A tryptophan on one strand of the target, flanked by a phenylalanine and a tyrosine, gives this site an aromatic face, next to a loop bearing histidines. The target is a RelE/StbE family mRNA interferase toxin from the Parcubacteria group, possibly one domain of it, and the binder is an antibody Fv.

Target sequence: MRFRTHPVFDKEYAKLRAGEKMRFKIRRELFLKEPFHPLLHTHPLQGKYDGYWSINVGGNLRALYKYETSDSIVFSKIGTHHELFGS

Starting design: VH: QVQLVESGPEMRKPGESLKISCKTSGYTNRNKWIAWVRQLPGKGLQWMGIIYPEPSITRYHPSVQGHVTMSTDSSLTTAYLQWSSLKASDTGIYYCARDDREDSPELGFGSWGQGTLVTVSS VL: DIQLTQSPDSLAVSLGERATINCKSSQSLLYPDDGKYGLAWYQHKSGQPPKLLFFWNEPPNSGVSDRFSGSGSGTDFTLTIDNLQAEDVALYYCQHSYNMRANFGQGTKLEIK

This is the structural model for those sequences.
Amino acid sequence: MRFRTHPVFDKEYAKLRAGEKMRFKIRRELFLKEPFHPLLHTHPLQGKYDGYWSINVGGNLRALYKYETSDSIVFSKIGTHHELFGS
Amino acid sequence: QVQLVESGPEMRKPGESLKISCKTSGYTNRNKWIAWVRQLPGKGLQWMGIIYPEPSITRYHPSVQGHVTMSTDSSLTTAYLQWSSLKASDTGIYYCARDDREDSPELGFGSWGQGTLVTVSS
Amino acid sequence: DIQLTQSPDSLAVSLGERATINCKSSQSLLYPDDGKYGLAWYQHKSGQPPKLLFFWNEPPNSGVSDRFSGSGSGTDFTLTIDNLQAEDVALYYCQHSYNMRANFGQGTKLEIK
């Protein structure tokens, strides 16, 4: 599994605390090896985020991604559940 | 209500190829997992594999890895299960199933095809 | 790969009584973030496709009697059928969905005594 990041993700990621950044890196490594591991809560999204997928980064923090191919993805957004899915 | 309609019964000899189909009536399978589940004579249900049509993400049970291929059509309405070389031990009933669970990573197959009887004998 | 073992392999229960079917997984089926277990129960009658009953301990799906219920946690799960009816004669399966691999238990045959 290959990955890259979208500029929007990079901006949102830069705002995270050091502990949150470390937790994302750990969850990213798990995702690259076992993308459907239950800890990640990986699932496709609908509606506003149709074509995106979500993984849990711990607590209420989520990372959203899209597939470019079946073996390559783009991390597209990162934020709390409220920031991503709020009213 | 989502309906899955499978192709009809098949009779083949060992070594022959076969492709069976599972069409979702009135819906696409974009954003849905499709599974293939078989029942061999005198056996229980066996999960064979699962496909997410777009992107094409597959998982195969080890017992059929390299023996069968799952695919979908470009309109994402029909899933296929294909053998390049059938064995007599492939005789059985083949079901397709669609995961309709949308708010969690847990899978559960709420929509099933009627089953395709595949008979492989000399 | 996670193995599911059902017990018993078959049972016979009198009409109106309770049937209990157990399913044991080789590993925990927990999804930690939502506290749910990735396990489902199916009914399979001869000549019909399998029918999803419910997930884990959730209420039965539409078109499934409330006589069917589930319980359990960790690696041990139970299907309970109260007030057994003749139409409940079938094979019953548990199924997990860990890592998008959807293995079934070996099945349990339920008959009327």

Every structure and every effect on binding here comes from computational prediction, and none has been measured. Numbering runs sequentially along each chain, without an antibody scheme.

At the start, heavy-chain CDR-H1 and CDR-H2 cover the target's Phe36, Trp53 and Tyr67, while heavy-chain Arg30 forms a salt bridge with its Asp50. CDR-H3 reaches the target's His41 and Gln46, and the light chain meets its Phe36, Pro38, His41 and Asn56.

## Heavy-chain Y52R and E102D

With heavy-chain Y52R and E102D, the binder may well bind less avidly, the prediction suggests. Tyr52 lies against the target's Pro44 and Trp53, and heavy-chain Glu102 hydrogen-bonds to its Gln46. Arginine puts a flexible, charged group in place of a ring, and aspartate shortens the acid's reach. Either could matter, but the modelled complex is too uncertain to show the new contacts.

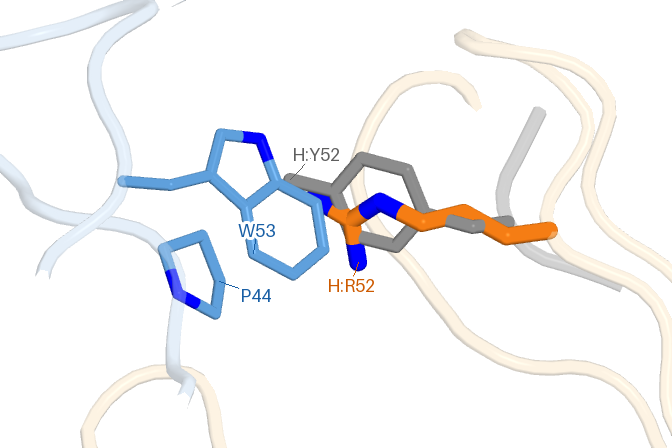
Heavy-chain Y52R beside the target's Pro44 and Trp53, with the old side chain gray, the new one orange and target residues blue. Each close-up shows one of several predicted models, with close polar atoms joined by dashes; the discussion ignores those that don't recur across predictions.

## Heavy-chain P105L and light-chain Y31T

Once heavy-chain P105L and light-chain Y31T are adopted, the binder is predicted to bind far more loosely. Both original residues rest on the target's His41, and light-chain Tyr31 also covers its Pro38. The variant cannot be placed reliably on the target. Threonine is probably too small to span that surface, and leucine may loosen CDR-H3, but their effects cannot be separated.

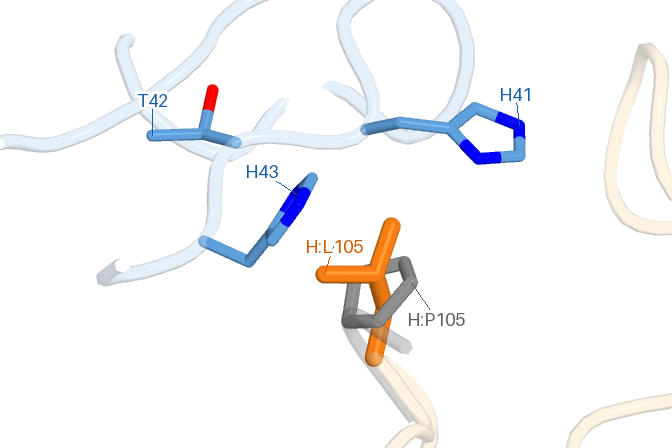
Heavy-chain P105L with the target's His41, Thr42 and His43.

## Heavy-chain S104D and light-chain Y98G

Under heavy-chain S104D and light-chain Y98G, predicted affinity moves sharply downward. Ser104 only grazes the target's His41 and His43, whereas Tyr98, in CDR-L3, sits against its Pro38. Again there is no dependable binding geometry. Aromatic rings make good partners for proline, so removing one is a plausible cost, though the added charge may contribute.

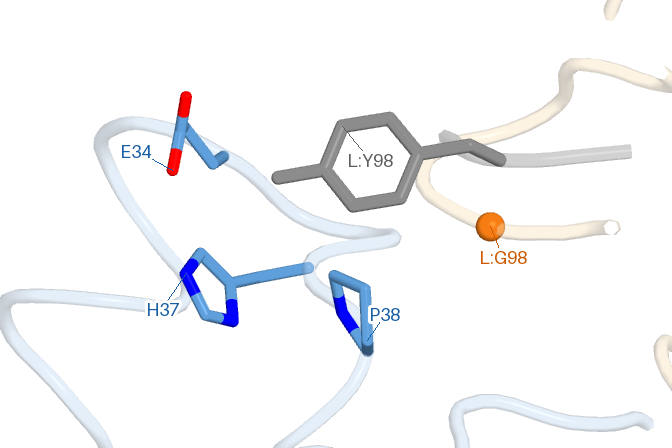
Light-chain Y98G with the target's Glu34, His37 and Pro38.

## Heavy-chain I57V and light-chain L30M

With heavy-chain I57V and light-chain L30M, binding is expected to be less avid. Ile57, in CDR-H2, touches the target's Phe36, Trp53 and Tyr67; valine, a carbon shorter, no longer reaches Trp53. Light-chain Met30 gives up leucine's faint contact with the target's Pro38, and light-chain Asp34 stops leaning on its His41. The gap at the tryptophan is a likely, though unproven, cause.

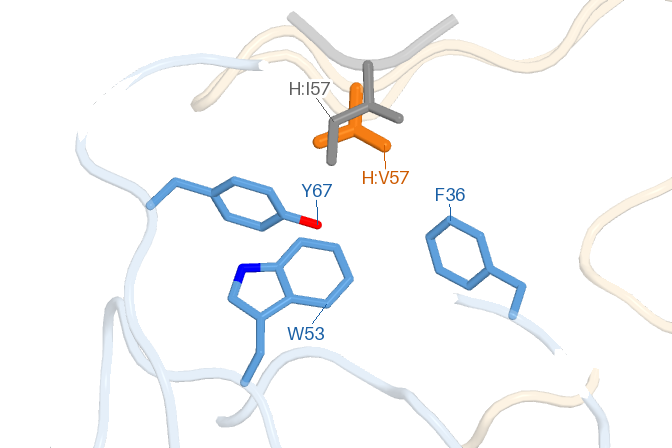
Heavy-chain I57V with the target's Phe36, Trp53 and Tyr67.

## Heavy-chain I57L and E106L

Once heavy-chain I57L and E106L are in place, the modelled binder binds more tightly, and both substitutions are carried forward. Leu57 keeps the target's Trp53 and Tyr67 and trades its Phe36 for Ser70. Heavy-chain Pro55 gains the target's Thr69, while light-chain Asp33 loses its packing against the target's Asn56.

Set beside valine, this suggests that reaching Trp53 matters more here than reaching Phe36. Neither residue at heavy-chain 106 makes a lasting contact, but removing a charge there could help indirectly, so the credit stays with the pair.

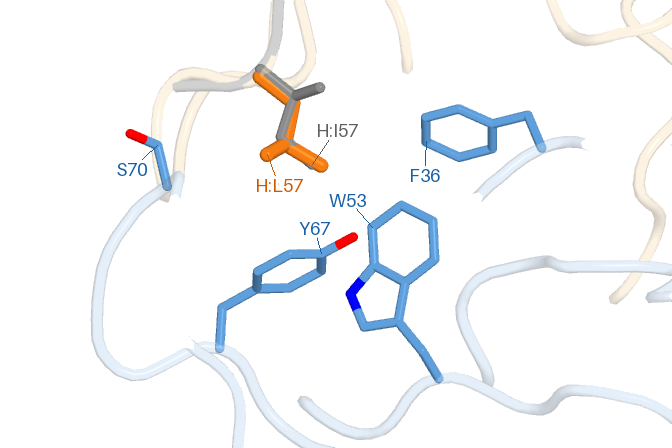
Heavy-chain I57L with the target's Phe36, Trp53, Tyr67 and Ser70.

## Heavy-chain P105R with Leu106

Under heavy-chain P105R, computed affinity moves downward. In the best design so far, Pro105 lies against the target's His41 and His43, and arginine does the same without adding hydrogen bonds. Meanwhile heavy-chain Pro55 leaves the target's Thr69 and Ser70, and heavy-chain Glu102 loses its packing on the target's Gln46. In this setting, the long side chain seems to disturb the fit for no return.

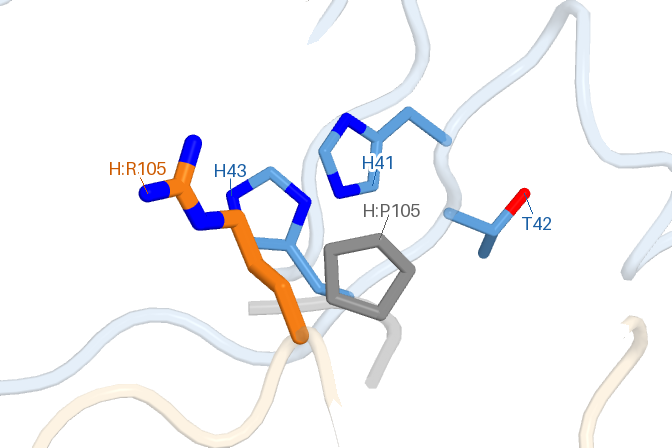
Heavy-chain P105R with the target's His41, Thr42 and His43.

## Heavy-chain R30H and P105L

With heavy-chain R30H and P105L, the binder is predicted to bind much less avidly. The salt bridge from Arg30 to the target's Asp50 becomes a hydrogen bond, as suits a mostly neutral histidine. Leu105 keeps the target's His41 but not His43. Heavy-chain Trp33 also comes off the target's Trp53, and heavy-chain Pro55 off its Thr69 and Ser70. Both Leu105 variants have now fared badly, although each has a second substitution.

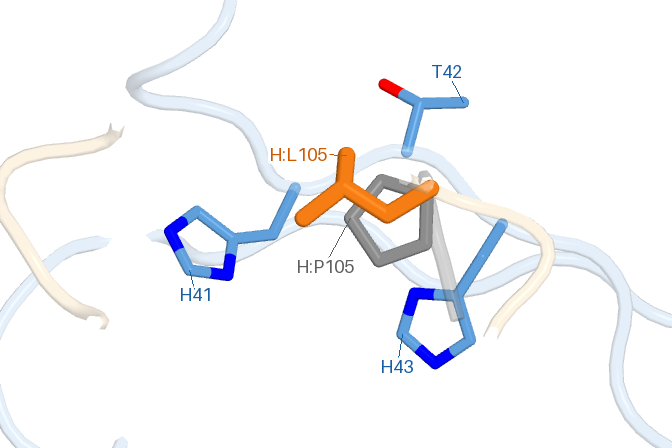
Heavy-chain P105L with the target's His41, Thr42 and His43.

## Heavy-chain L106Y

Once heavy-chain L106Y is adopted, predicted binding is tighter, and this becomes the best design so far. Leucine has no consistent partner on the target, while tyrosine just reaches the target's His41. Being alone, the substitution earns the credit. So light a touch hardly explains the gain, and the ring may also help to brace CDR-H3.

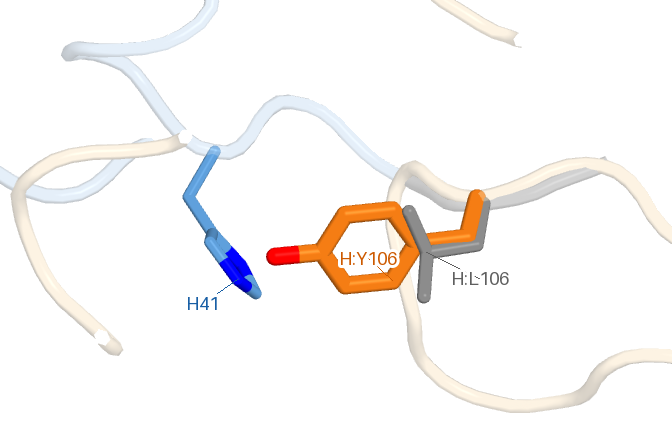
Heavy-chain L106Y with the target's His41.

## Heavy-chain W33R and R59L

Under heavy-chain W33R and R59L, the modelled affinity falls steeply. Trp33, in CDR-H1, lies across the target's Phe36 and Trp53; arginine abandons both for its Pro44. Heavy-chain Leu59 sits more firmly on Phe36 than arginine does, and light-chain Met100 picks up Trp53, but heavy-chain Pro55 loses the target's Thr69 and Ser70. The likeliest reading is that these aliphatic contacts cannot replace a broad indole on an aromatic surface.

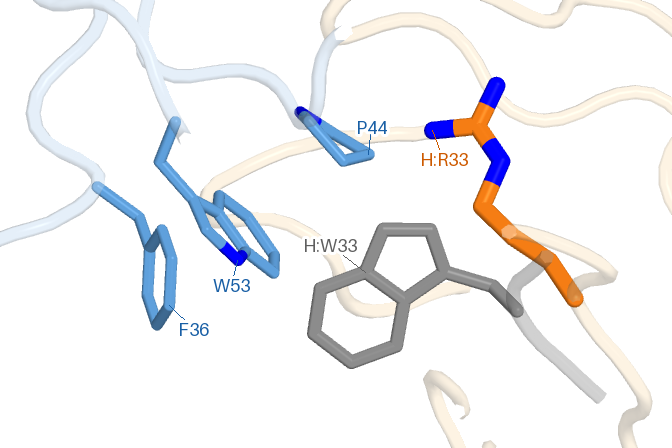
Heavy-chain W33R with the target's Phe36, Pro44 and Trp53.

## Heavy-chain S104Y and light-chain Y31W

With heavy-chain S104Y and light-chain Y31W, the binder is expected to bind far less avidly. Where Ser104 skims the target's His43, tyrosine presses against His43 and Pro44. Light-chain Trp31 keeps the target's Pro38 but loses its His41, and heavy-chain Pro55 loses its Thr69. Extra bulk around the histidine loop may push the partners out of register, though either ring could be responsible.

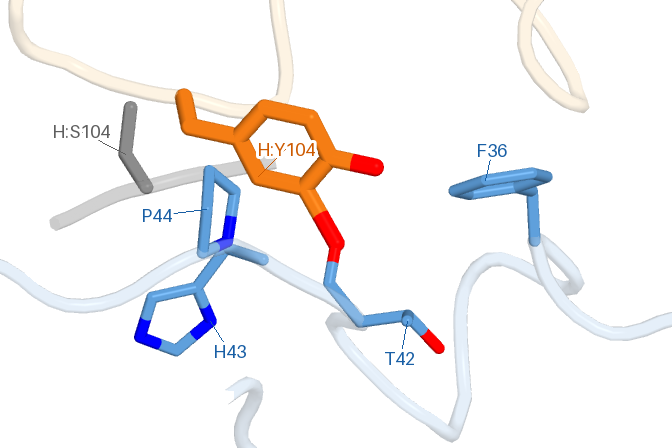
Heavy-chain S104Y with the target's Phe36, Thr42, His43 and Pro44.

## Heavy-chain P105R with Tyr106

Once heavy-chain P105R is made beside Tyr106, computed binding is looser. Proline here touches the target's His41, and arginine extends to His43 as well, while heavy-chain Ser104 gains the target's Pro44. However, light-chain Asp34 loses its hydrogen bond to His41, and the arginine supplies none. The extra packing apparently does not pay for placing a charge there without polar partners.

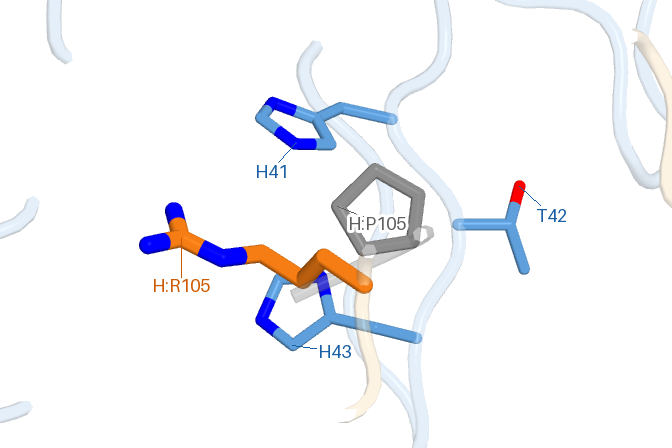
Heavy-chain P105R with the target's His41, Thr42 and His43.

## Heavy-chain S56D and R59G

Under heavy-chain S56D and R59G, predicted affinity declines. In CDR-H2, Ser56 brushes the target's Ser70 and Arg59 its Phe36, and neither replacement keeps a stable contact. Such small losses explain little. The loop also becomes more negative and probably more flexible, either of which might contribute.

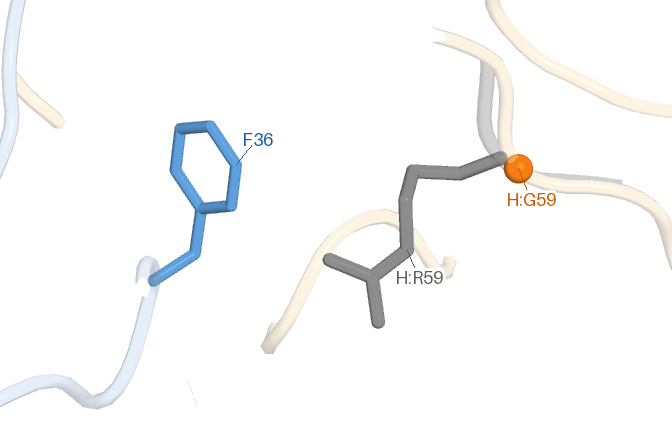
Heavy-chain R59G with the target's Phe36.

## Heavy-chain R30K and light-chain L30E

With heavy-chain R30K and light-chain L30E, the binder is predicted to bind much as before, and the substitutions are not kept. Lysine preserves the salt bridge to the target's Asp50, and glutamate, like leucine, only skirts its Pro38. This suggests that heavy-chain 30 needs a positive charge more than arginine itself, and that light-chain 30 is peripheral.

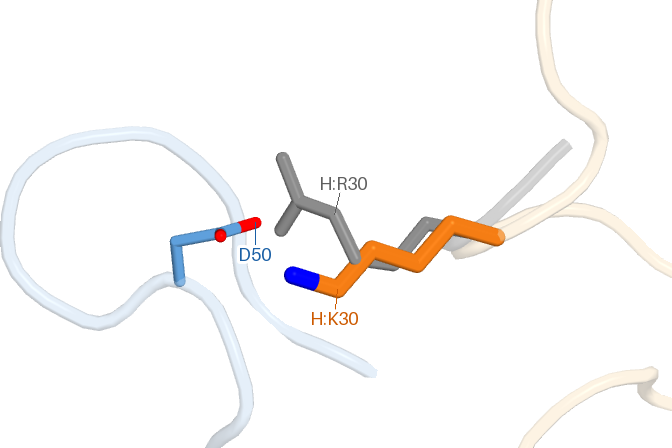
Heavy-chain R30K with the target's Asp50.

## Heavy-chain S104N and P105R

Once heavy-chain S104N and P105R are adopted together, the modelled binder binds more tightly, and both are carried forward. Asn104 exchanges serine's glancing contact with the target's His43 for packing against its Pro44 and Gln46. Where proline simply rests on the target's His41, Arg105 lies against and hydrogen-bonds to His41 and His43, with a backbone hydrogen bond to His41 too.

Heavy-chain Tyr106 settles onto His41, and light-chain Asp33 takes over from Asp34 in hydrogen-bonding to it, although heavy-chain Pro55 loses the target's Thr69. Only Asn104 distinguishes this variant from the preceding P105R variant, so it presumably positions the loop to let arginine satisfy its polar groups. Asn104 is untested alone.

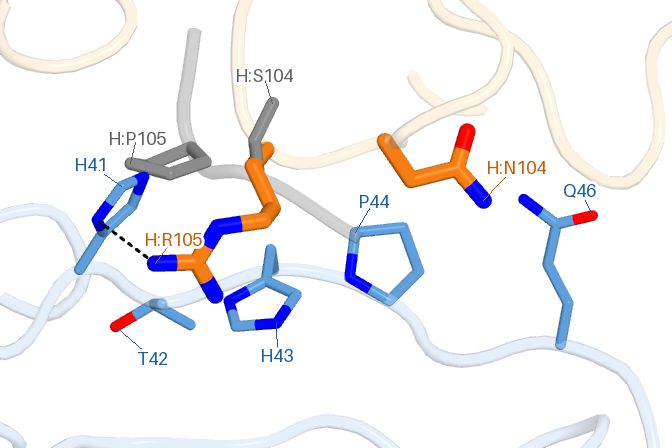
Heavy-chain P105R and S104N with the target's His41, Thr42, His43, Pro44 and Gln46.

## Light-chain D33L and M100V

Under light-chain D33L and M100V, expected affinity drops sharply. Leu33 touches the target's His41 and Asn56 but cannot make aspartate's hydrogen bond to His41, and heavy-chain Arg105 loses its own bonds to that histidine. Light-chain Val100 stays on the target's Phe36, as methionine does, and light-chain Pro32 gains its Leu39. The collapse of the polar network seems the likelier cause, though valine cannot be cleared.

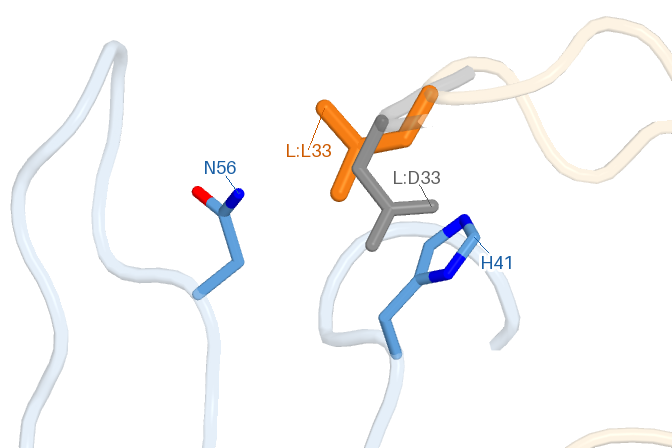
Light-chain D33L with the target's His41 and Asn56.

## What this target wants

The best design overall carries heavy-chain I57L, S104N, P105R and E106Y, with the light chain unchanged. It is predicted to bind far better than the start, through a confidently modelled interface.

Final design: VH: QVQLVESGPEMRKPGESLKISCKTSGYTNRNKWIAWVRQLPGKGLQWMGIIYPEPSLTRYHPSVQGHVTMSTDSSLTTAYLQWSSLKASDTGIYYCARDDREDNRYLGFGSWGQGTLVTVSS VL: DIQLTQSPDSLAVSLGERATINCKSSQSLLYPDDGKYGLAWYQHKSGQPPKLLFFWNEPPNSGVSDRFSGSGSGTDFTLTIDNLQAEDVALYYCQHSYNMRANFGQGTKLEIK

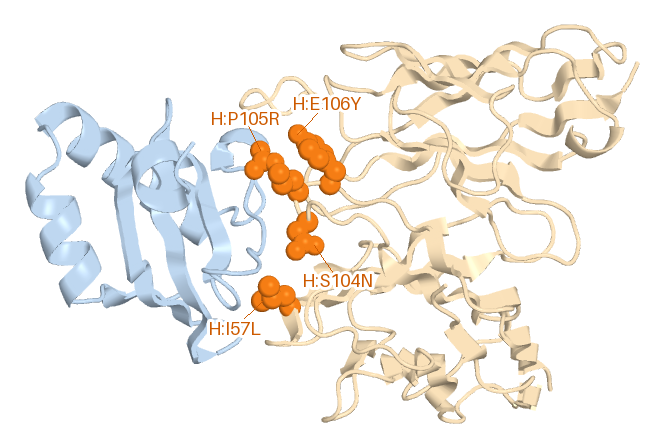
The whole final complex, with the target pale blue, the binder pale orange and side chains that differ from the start as orange spheres.

The predictions favor broad nonpolar cover of the target's Phe36, Trp53 and Tyr67, with rings at heavy-chain 33 and 52 and leucine at heavy-chain 57. They favor tyrosines at light-chain 31 and 98 over the target's Pro38, and arginine or lysine at heavy-chain 30 opposite its Asp50. Around the target's His41 and His43, they prefer hydrogen-bonding partners, namely light-chain Asp33 and heavy-chain Arg105, with heavy-chain Asn104 and Tyr106 alongside and Glu102 near the target's Gln46.

They disfavor Arg105 beside Ser104 in the heavy chain. Less certainly, since these substitutions come in pairs, they argue against removing the interface rings, shortening heavy-chain 57, crowding the histidine loop, or replacing its polar partners with purely hydrophobic side chains.